We begin with a nanobody that has no settled place on its target, the transcriptional antiterminator Rof from Leptolyngbya: the model cannot position it with confidence. Every structure and every effect on binding described here comes from computation, not from experiment.

The target: MQPYQPIRCDLYDELVLLAMRHQSCTIVYQDAAHQKIVLEAQIVDVYSQNKQEFLRLQSGTILRLDTLVQVNQLKFKDGSGDFGNF

The starting nanobody: QVQLVESGGGLVQAGGSLRLSCAASGISLRTSKRGWYRQAPGKERELVAGIIPILNSIYYADSVKGRFTISRDNAKNTVYLQMNSLKPEDTAVYYCAAKEYTPNSETYWGQGTQVTVSS

A model of the two together, with the target as the first chain:
Amino acid sequence: MQPYQPIRCDLYDELVLLAMRHQSCTIVYQDAAHQKIVLEAQIVDVYSQNKQEFLRLQSGTILRLDTLVQVNQLKFKDGSGDFGNF
Amino acid sequence: QVQLVESGGGLVQAGGSLRLSCAASGISLRTSKRGWYRQAPGKERELVAGIIPILNSIYYADSVKGRFTISRDNAKNTVYLQMNSLKPEDTAVYYCAAKEYTPNSETYWGQGTQVTVSS
Repeated sequence: MQPYQPIRCDLYDELVLLAMRHQSCTIVYQDAAHQKIVLEAQIVDVYSQNKQEFLRLQSGTILRLDTLVQVNQLKFKDGSGDFGNF
Repeated sequence: QVQLVESGGGLVQAGGSLRLSCAASGISLRTSKRGWYRQAPGKERELVAGIIPILNSIYYADSVKGRFTISRDNAKNTVYLQMNSLKPEDTAVYYCAAKEYTPNSETYWGQGTQVTVSS
């Protein structure tokens, strides 16, 4: 697992708002194999632990915030580099 | 099972246009990336254009920018490549490709469609 890289504070705040509103979200994240994964899920918690930041989904799945690519229309990372290797 | 079916290839004079289609089944357009590759005789297969619908991202190779346009129809699970101002250098077999955003997903390829541009 890579060292944690903090996300922007405004993006963190947006995730907290989604969790507070109990909104179902489209979440795109990058797994340990660097493959992009799409989930439809409700965020139930956003928290810090051991100098890292996480979210928890209603399913119980936990994602470290620096693995996020996009949540709804909020962009966390540039996805354009995904075209070179099919 | 995933199937990709290309259509729309053929013979066209330089300066002409063709529209390629790639109809898919067994894979969702929304949750996959799609692309068009081409392979000319004696050359390696190259990515021509790509689209990631969920991220609203589109890619074009420099050699086709301004002439080719990739688009989609979500209802038909189909991706298109509009090829305008065709040149003899565009002559190749065109393949569509798809990869899902799921763990351990594989890349799926169509059978290819021939595009021939005469001078």

Residues are numbered sequentially along each chain, without an antibody numbering scheme. All replacements are in the nanobody, and each mutant is built on and compared with the working design, the best one so far.

## Mutant 1

I51V+Y59N+Y101D ranks lower than the start. It trims one CDR2 side chain and exchanges aromatic rings in CDR2 and CDR3 for small polar groups. Neither design has a reliable pose, so we have no contacts to explain the difference.

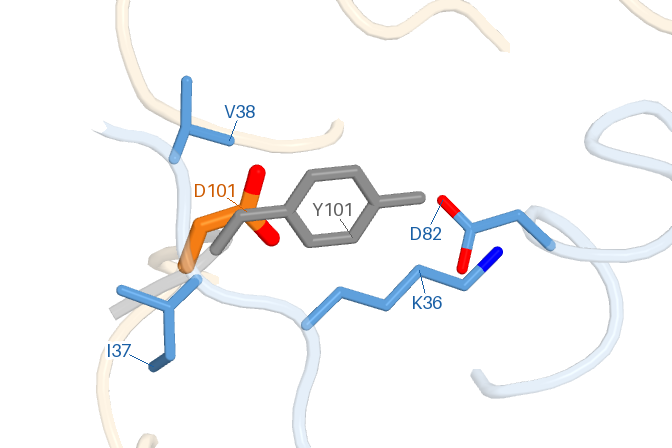
Y101D near target K36, I37, V38 and D82, with the old side chain in gray, the new one in orange and the target's residues in blue. These views use one predicted model apiece and draw its polar contacts as dashes; a bond that most other predictions lack is treated as absent in the text.

## Mutant 2

R30Y+K33H+A97W is computed to be unfavorable. Two positive CDR1 side chains give way to rings, and a bulky indole enters the base of CDR3. The nanobody's placement stays uncertain.

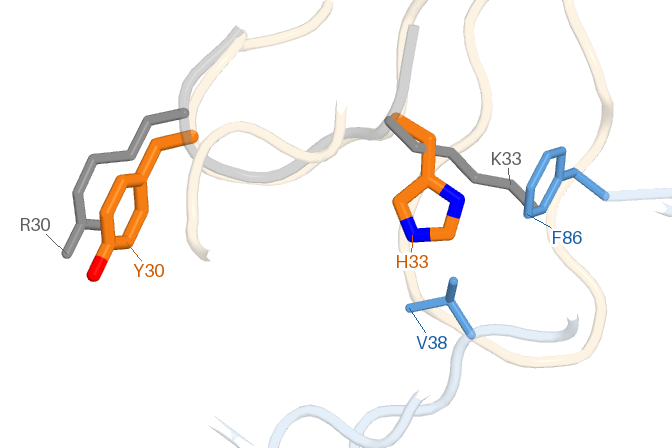
K33H and R30Y in superimposed designs, with target V38 and F86.

## Mutant 3

Y59W+A97W+T107F also ranks lower. Large aromatics offer plenty of surface to bury, but these additions to CDR2 and CDR3 yield no convincing interface.

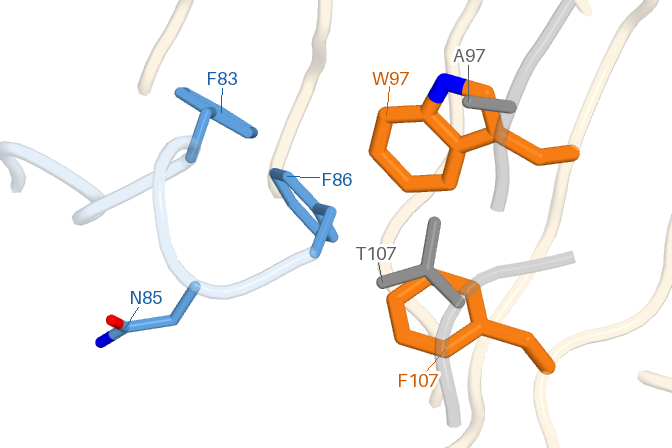
A97W and T107F beside target F83, N85 and F86.

## Mutant 4

With I52L+Y59L, the computed effect is unfavorable. Both CDR2 positions become leucine, moving a branch point at one and removing a ring at the other. Without a dependable pose, the cause remains open.

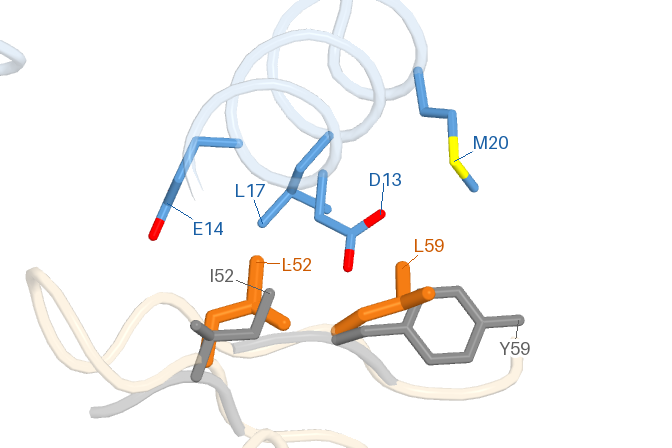
I52L and Y59L in superimposed designs, with target D13, E14, L17 and M20.

## Mutant 5

R30L+N56A+A98P ranks below the start. It removes a charge from CDR1 and an amide from CDR2, and constrains the backbone entering CDR3. The model still cannot settle on a binding mode.

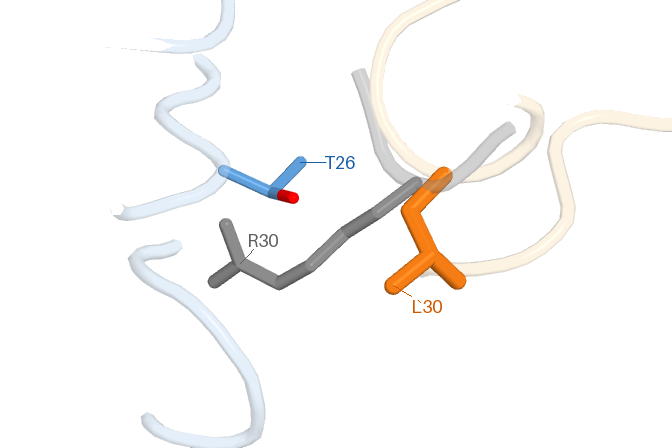
R30L in superimposed designs, with target T26.

## Mutant 6

I52H+Y101E+P103W comes out as unfavorable in the calculation. CDR2 gains a polar ring, while CDR3 gains an acid and trades proline for tryptophan. Again, there are no trustworthy contacts to interpret.

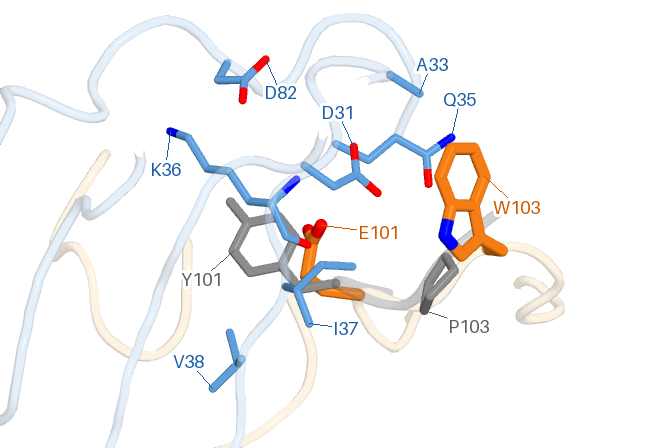
Y101E and P103W near target Q35, K36, I37, V38 and D82.

## Mutant 7

R30M+S57R+A97G ranks lower. In effect it moves a positive charge from CDR1 to CDR2 and loosens the base of CDR3. The pose remains unresolved, and we keep the starting design.

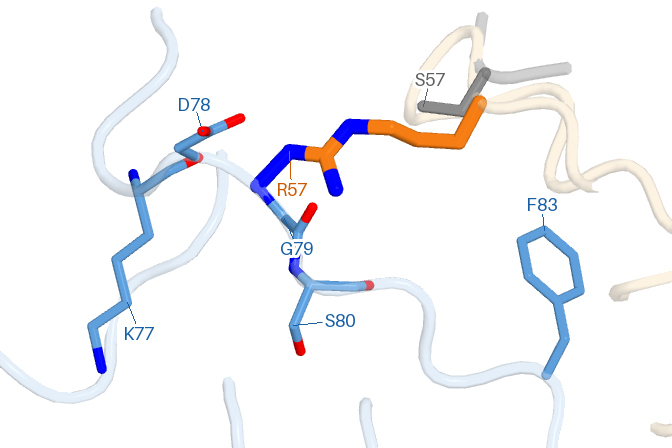
S57R beside target K77, D78, G79, S80 and F83.

## Mutant 8

T31Y+K99R ranks far higher, and we now have a confident pose. In CDR1, Y31 lies against target V38 and E40 and hydrogen-bonds to E40. Tyrosine suits this spot: its ring can cover a hydrophobic side chain while its hydroxyl reaches an acid. R99, in CDR3, only grazes target Q35, N85 and F86. The contacts suggest that tyrosine matters more, although the two replacements arrive together.

We can also see the rest of the interface. Nanobody Y101 pairs backbone to backbone with target V38, I54 and L55 rest on the target's strands, and I52, S57 and Y59 gather around F83 in its C-terminal tail. This mutant becomes the working design.

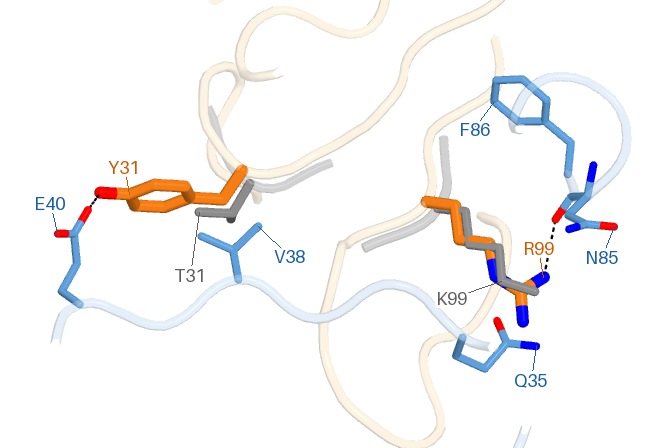
T31Y and K99R with target Q35, V38, E40, N85 and F86.

## Mutant 9

I52L+I54Q+Y101I ranks far lower, and the pose becomes uncertain. In the working design, I52 sits against target D82 and F83, I54 covers target T26 and V28, and Y101 runs along target K36 to V38 and hydrogen-bonds to D82. Polar glutamine may be a poor cover for the strand surface, but with all these sites disturbed at once we cannot assign the loss.

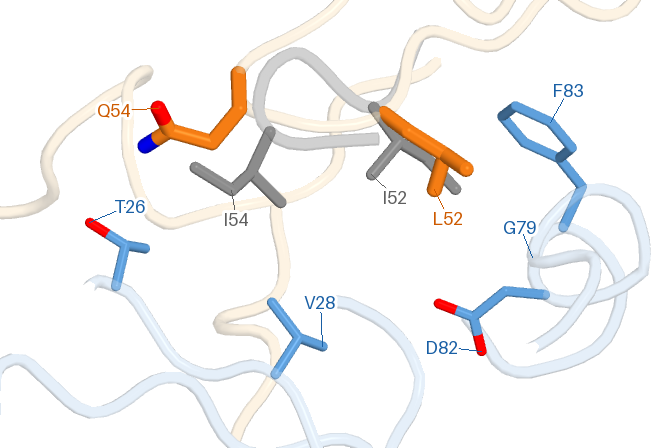
I54Q and I52L in superimposed designs, with target T26, V28, D82 and F83.

## Mutant 10

Y31D+G50V+I52L is computed to be strongly unfavorable, with no reliable pose. Aspartate removes the ring lying on target V38 and would put a negative charge near target E40. Meanwhile, G50 and I52 both border target F83, where added bulk or different branching could spoil the fit. Repulsion and crowding are both plausible.

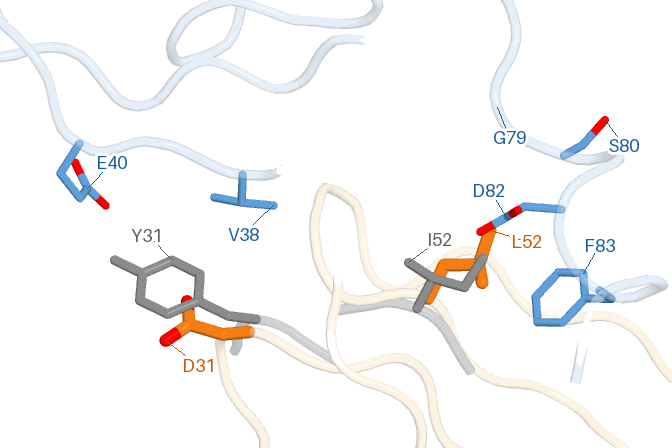
I52L and Y31D in superimposed designs, with target V38, E40, D82 and F83.

## Mutant 11

G35M+I51V+I52R falls far lower in the ranking and loses the defined pose. Nanobody G35 lies just within reach of target F86, I51 brushes target F83, and I52 presses against that same ring. Methionine may take up room the tail needs, and arginine puts a long, charged chain where a compact hydrophobic one fits.

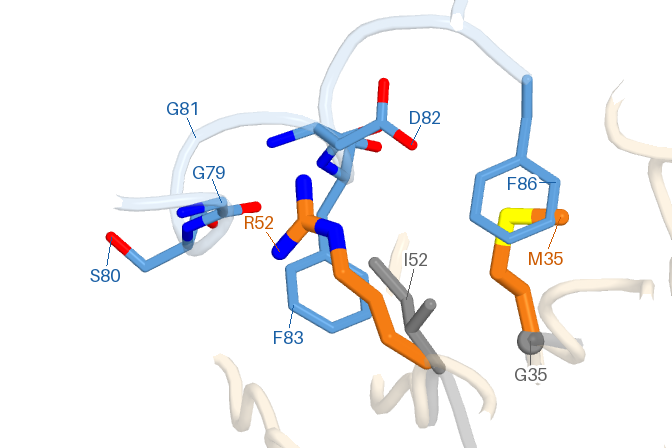
I52R and G35M in superimposed designs, with target D82, F83 and F86.

## Mutant 12

S57L+Y59F+Y101P ranks lower. The pose survives: L57 extends its contacts to target G79 and S80, and F59 still meets target F83. P101 keeps a backbone hydrogen bond and side-chain contact with target V38, but gives up tyrosine's contacts with K36, I37 and D82. Elsewhere, nanobody Y31 no longer rests against target E40, and nanobody K33 shifts from target D82 to F83 and G84. Thinner coverage of the strand may outweigh the gains along the tail.

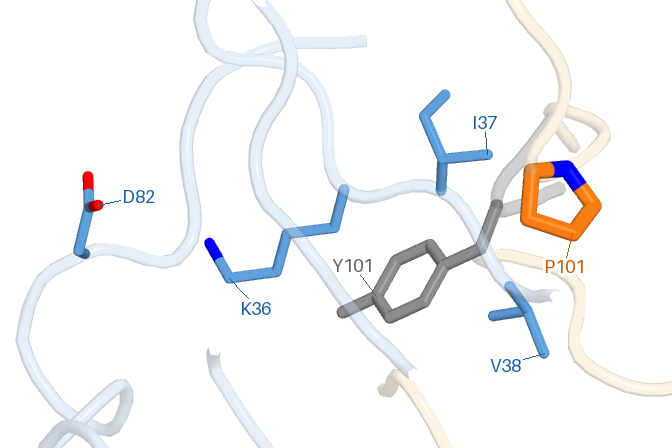
Y101P beside target K36, I37, V38 and D82.

## Mutant 13

For L55S+Y101H+T102R, the computed effect is strongly unfavorable, and the model no longer places the nanobody confidently. Serine removes the leucine that covers target V28 and Q70. Histidine offers a smaller, more polar ring to target K36, I37 and V38, and arginine adds positive charge where T102 only skims target K36 and I37. Lost hydrophobic cover is a reasonable explanation, though no replacement is tested alone.

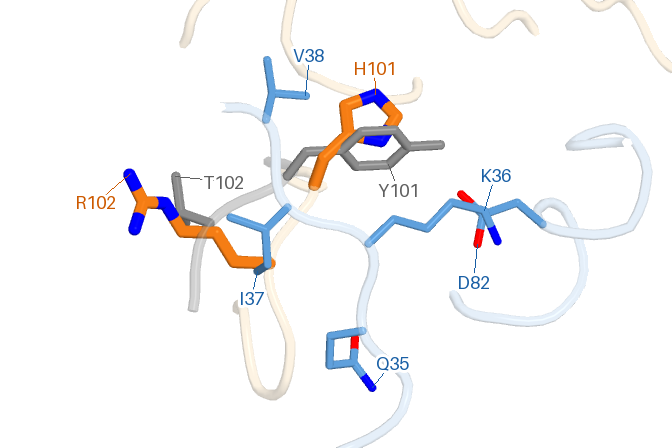
Y101H and T102R in superimposed designs, with target Q35, K36, I37, V38 and D82.

## Mutant 14

N56D+Y101L+T102L ranks higher. L101 keeps the contacts with target K36, I37 and V38, including the backbone pairing, while losing those with D82. L102 touches the target only lightly, and D56 has no steady partner.

The tail contacts rearrange too. Nanobody K33 loses its salt bridge to target D82, but framework Y37 now hydrogen-bonds to the backbone of target F86, and nanobody L47 and R99 close against that residue. It seems that D82 is dispensable, and that enclosing F86 may be worth more. We carry all three replacements forward.

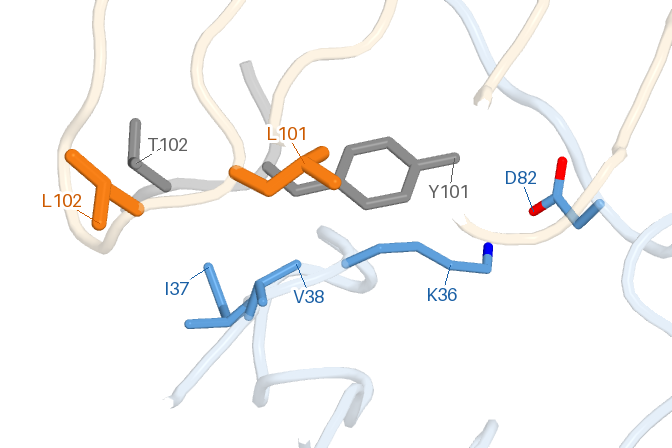
Y101L and T102L with target K36, I37, V38 and D82.

## Mutant 15

G35W+R99K is computed to be unfavorable. W35 reaches target F83 and F86, which glycine hardly can, while K99 loses arginine's contact with F86 and just brushes target Q35. Nanobody K33 regains its salt bridge to target D82, yet loses its hydrogen bond to N85 and its contact with F86. The bond from nanobody Y37 to target F86 also goes. The indole may be displacing the tail, so that its own new contacts come at the expense of its neighbors'.

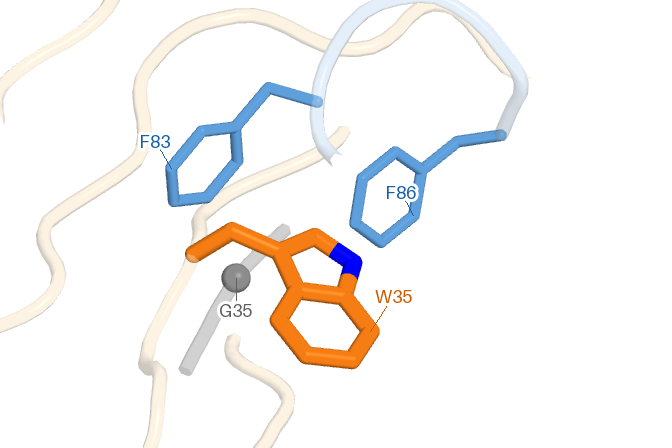
G35W beside target F83 and F86.

## Mutant 16

I52N+I54S+P103S ranks far lower, with no dependable pose left. In the working design, these nanobody side chains lie against target F83, V38 and I37, respectively. All become small and polar, which probably strips hydrophobic contact from the tail and the strand together.

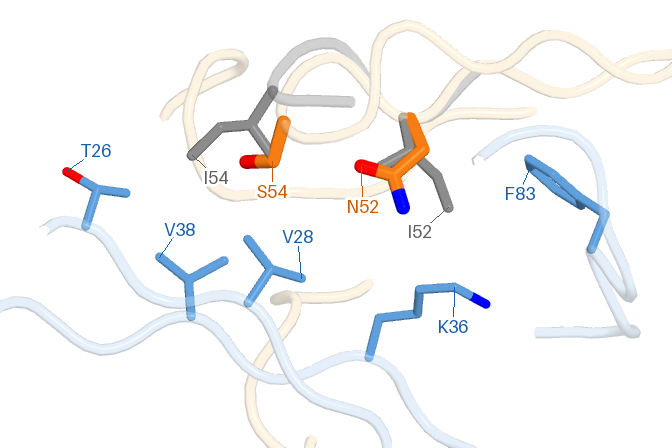
I54S and I52N in superimposed designs, with target T26, V28, K36, V38 and F83.

## Mutant 17

R99K+L102T+T107P is computed to be favorable. K99 keeps contact with target F86 and adds a hydrogen bond to target Q35. T102, like the leucine before it, is peripheral, grazing target I37. P107 meets target F86 just as threonine does, and its ring may help hold CDR3 in shape.

Notice that R99K appears in both this mutant and the one carrying G35W, with opposite results, so its companions matter. Positions 99 and 102 are now back to their starting residues, which tells us that the pose does not need R99 in this setting. This mutant becomes the working design.

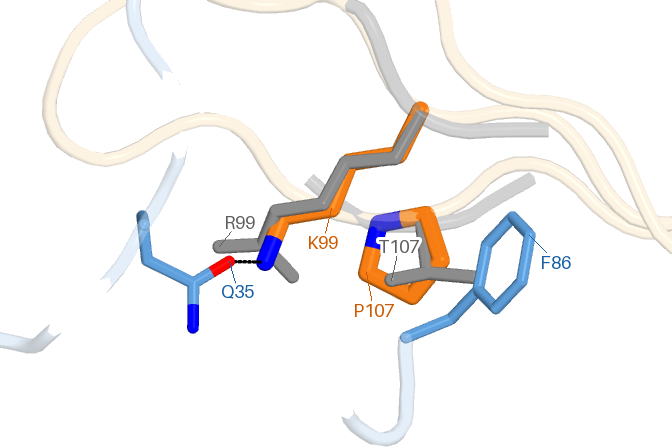
R99K and T107P with target Q35 and F86.

## Mutant 18

Y31L+G35R+Y59I ranks far lower. L31 loses the hydrogen bond to target E40 and scarcely reaches V38, and I59 leaves target F83. R35 looks productive, forming a salt bridge with target D82, hydrogen-bonding to the backbone of G84 and touching F86. Nanobody K33 also pairs with D82, and nanobody W109 reaches F86.

However, nanobody L47 loses target F86, I52 loses target F83, and K33 loses its bond to target N85. The new salt bridges apparently cannot make up for the missing tyrosines and the disturbed packing around the tail.

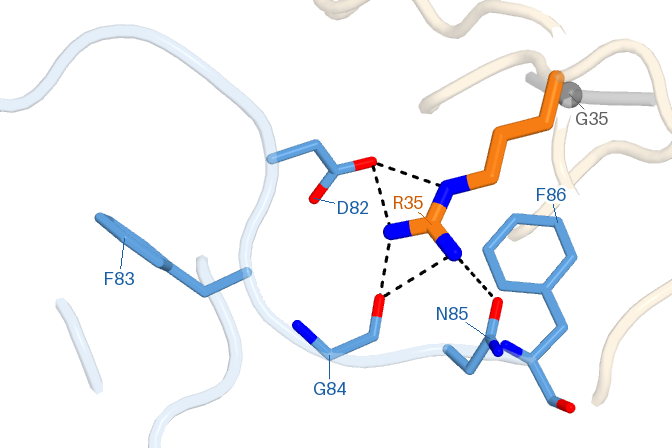
G35R among target D82, F83, G84, N85 and F86.

## What this target wants

The best design overall is mutant 17, which ranks far higher than the start and has a confident predicted interface. Its net replacements are T31Y+N56D+Y101L+T107P.

Its sequence: QVQLVESGGGLVQAGGSLRLSCAASGISLRYSKRGWYRQAPGKERELVAGIIPILDSIYYADSVKGRFTISRDNAKNTVYLQMNSLKPEDTAVYYCAAKELTPNSEPYWGQGTQVTVSS

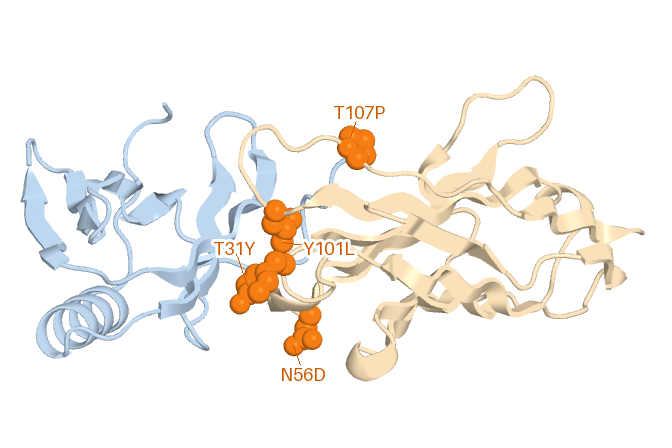
The final complex, with the target in pale blue, the nanobody in pale orange and the side chains that differ from the start as orange spheres.

The predictions favor a binder that covers the target's strands and encloses its aromatic tail. On the strands, they favor tyrosine at nanobody position 31, covering target V38 and hydrogen-bonding to E40. Position 101 suits a hydrophobic side chain such as leucine, spanning target K36 to V38 while its backbone pairs with V38. Nanobody I54, L55 and P103 extend this nonpolar cover across target T26, V28, I37 and V69.

At the tail, the predictions favor hydrophobic walls around both phenylalanines: nanobody L47, I52 and Y59 around target F83, and nanobody Y37, L47, A97 and P107 around target F86. Polar groups secure the edges. Nanobody K33 bonds to the backbone of target F83 and N85, Y37 to target N85 and F86, S57 to target G79, and K99 to target Q35.

The predictions argue against bulk at nanobody position 35, against replacing Y31 or I52, and against polar side chains at 54 and 55. They also give little reason to pursue salt bridges with target D82 at the cost of packing around F83 and F86. Because every mutant combines replacements, these preferences are inferences from patterns, and whether any of these nanobodies really binds remains unknown.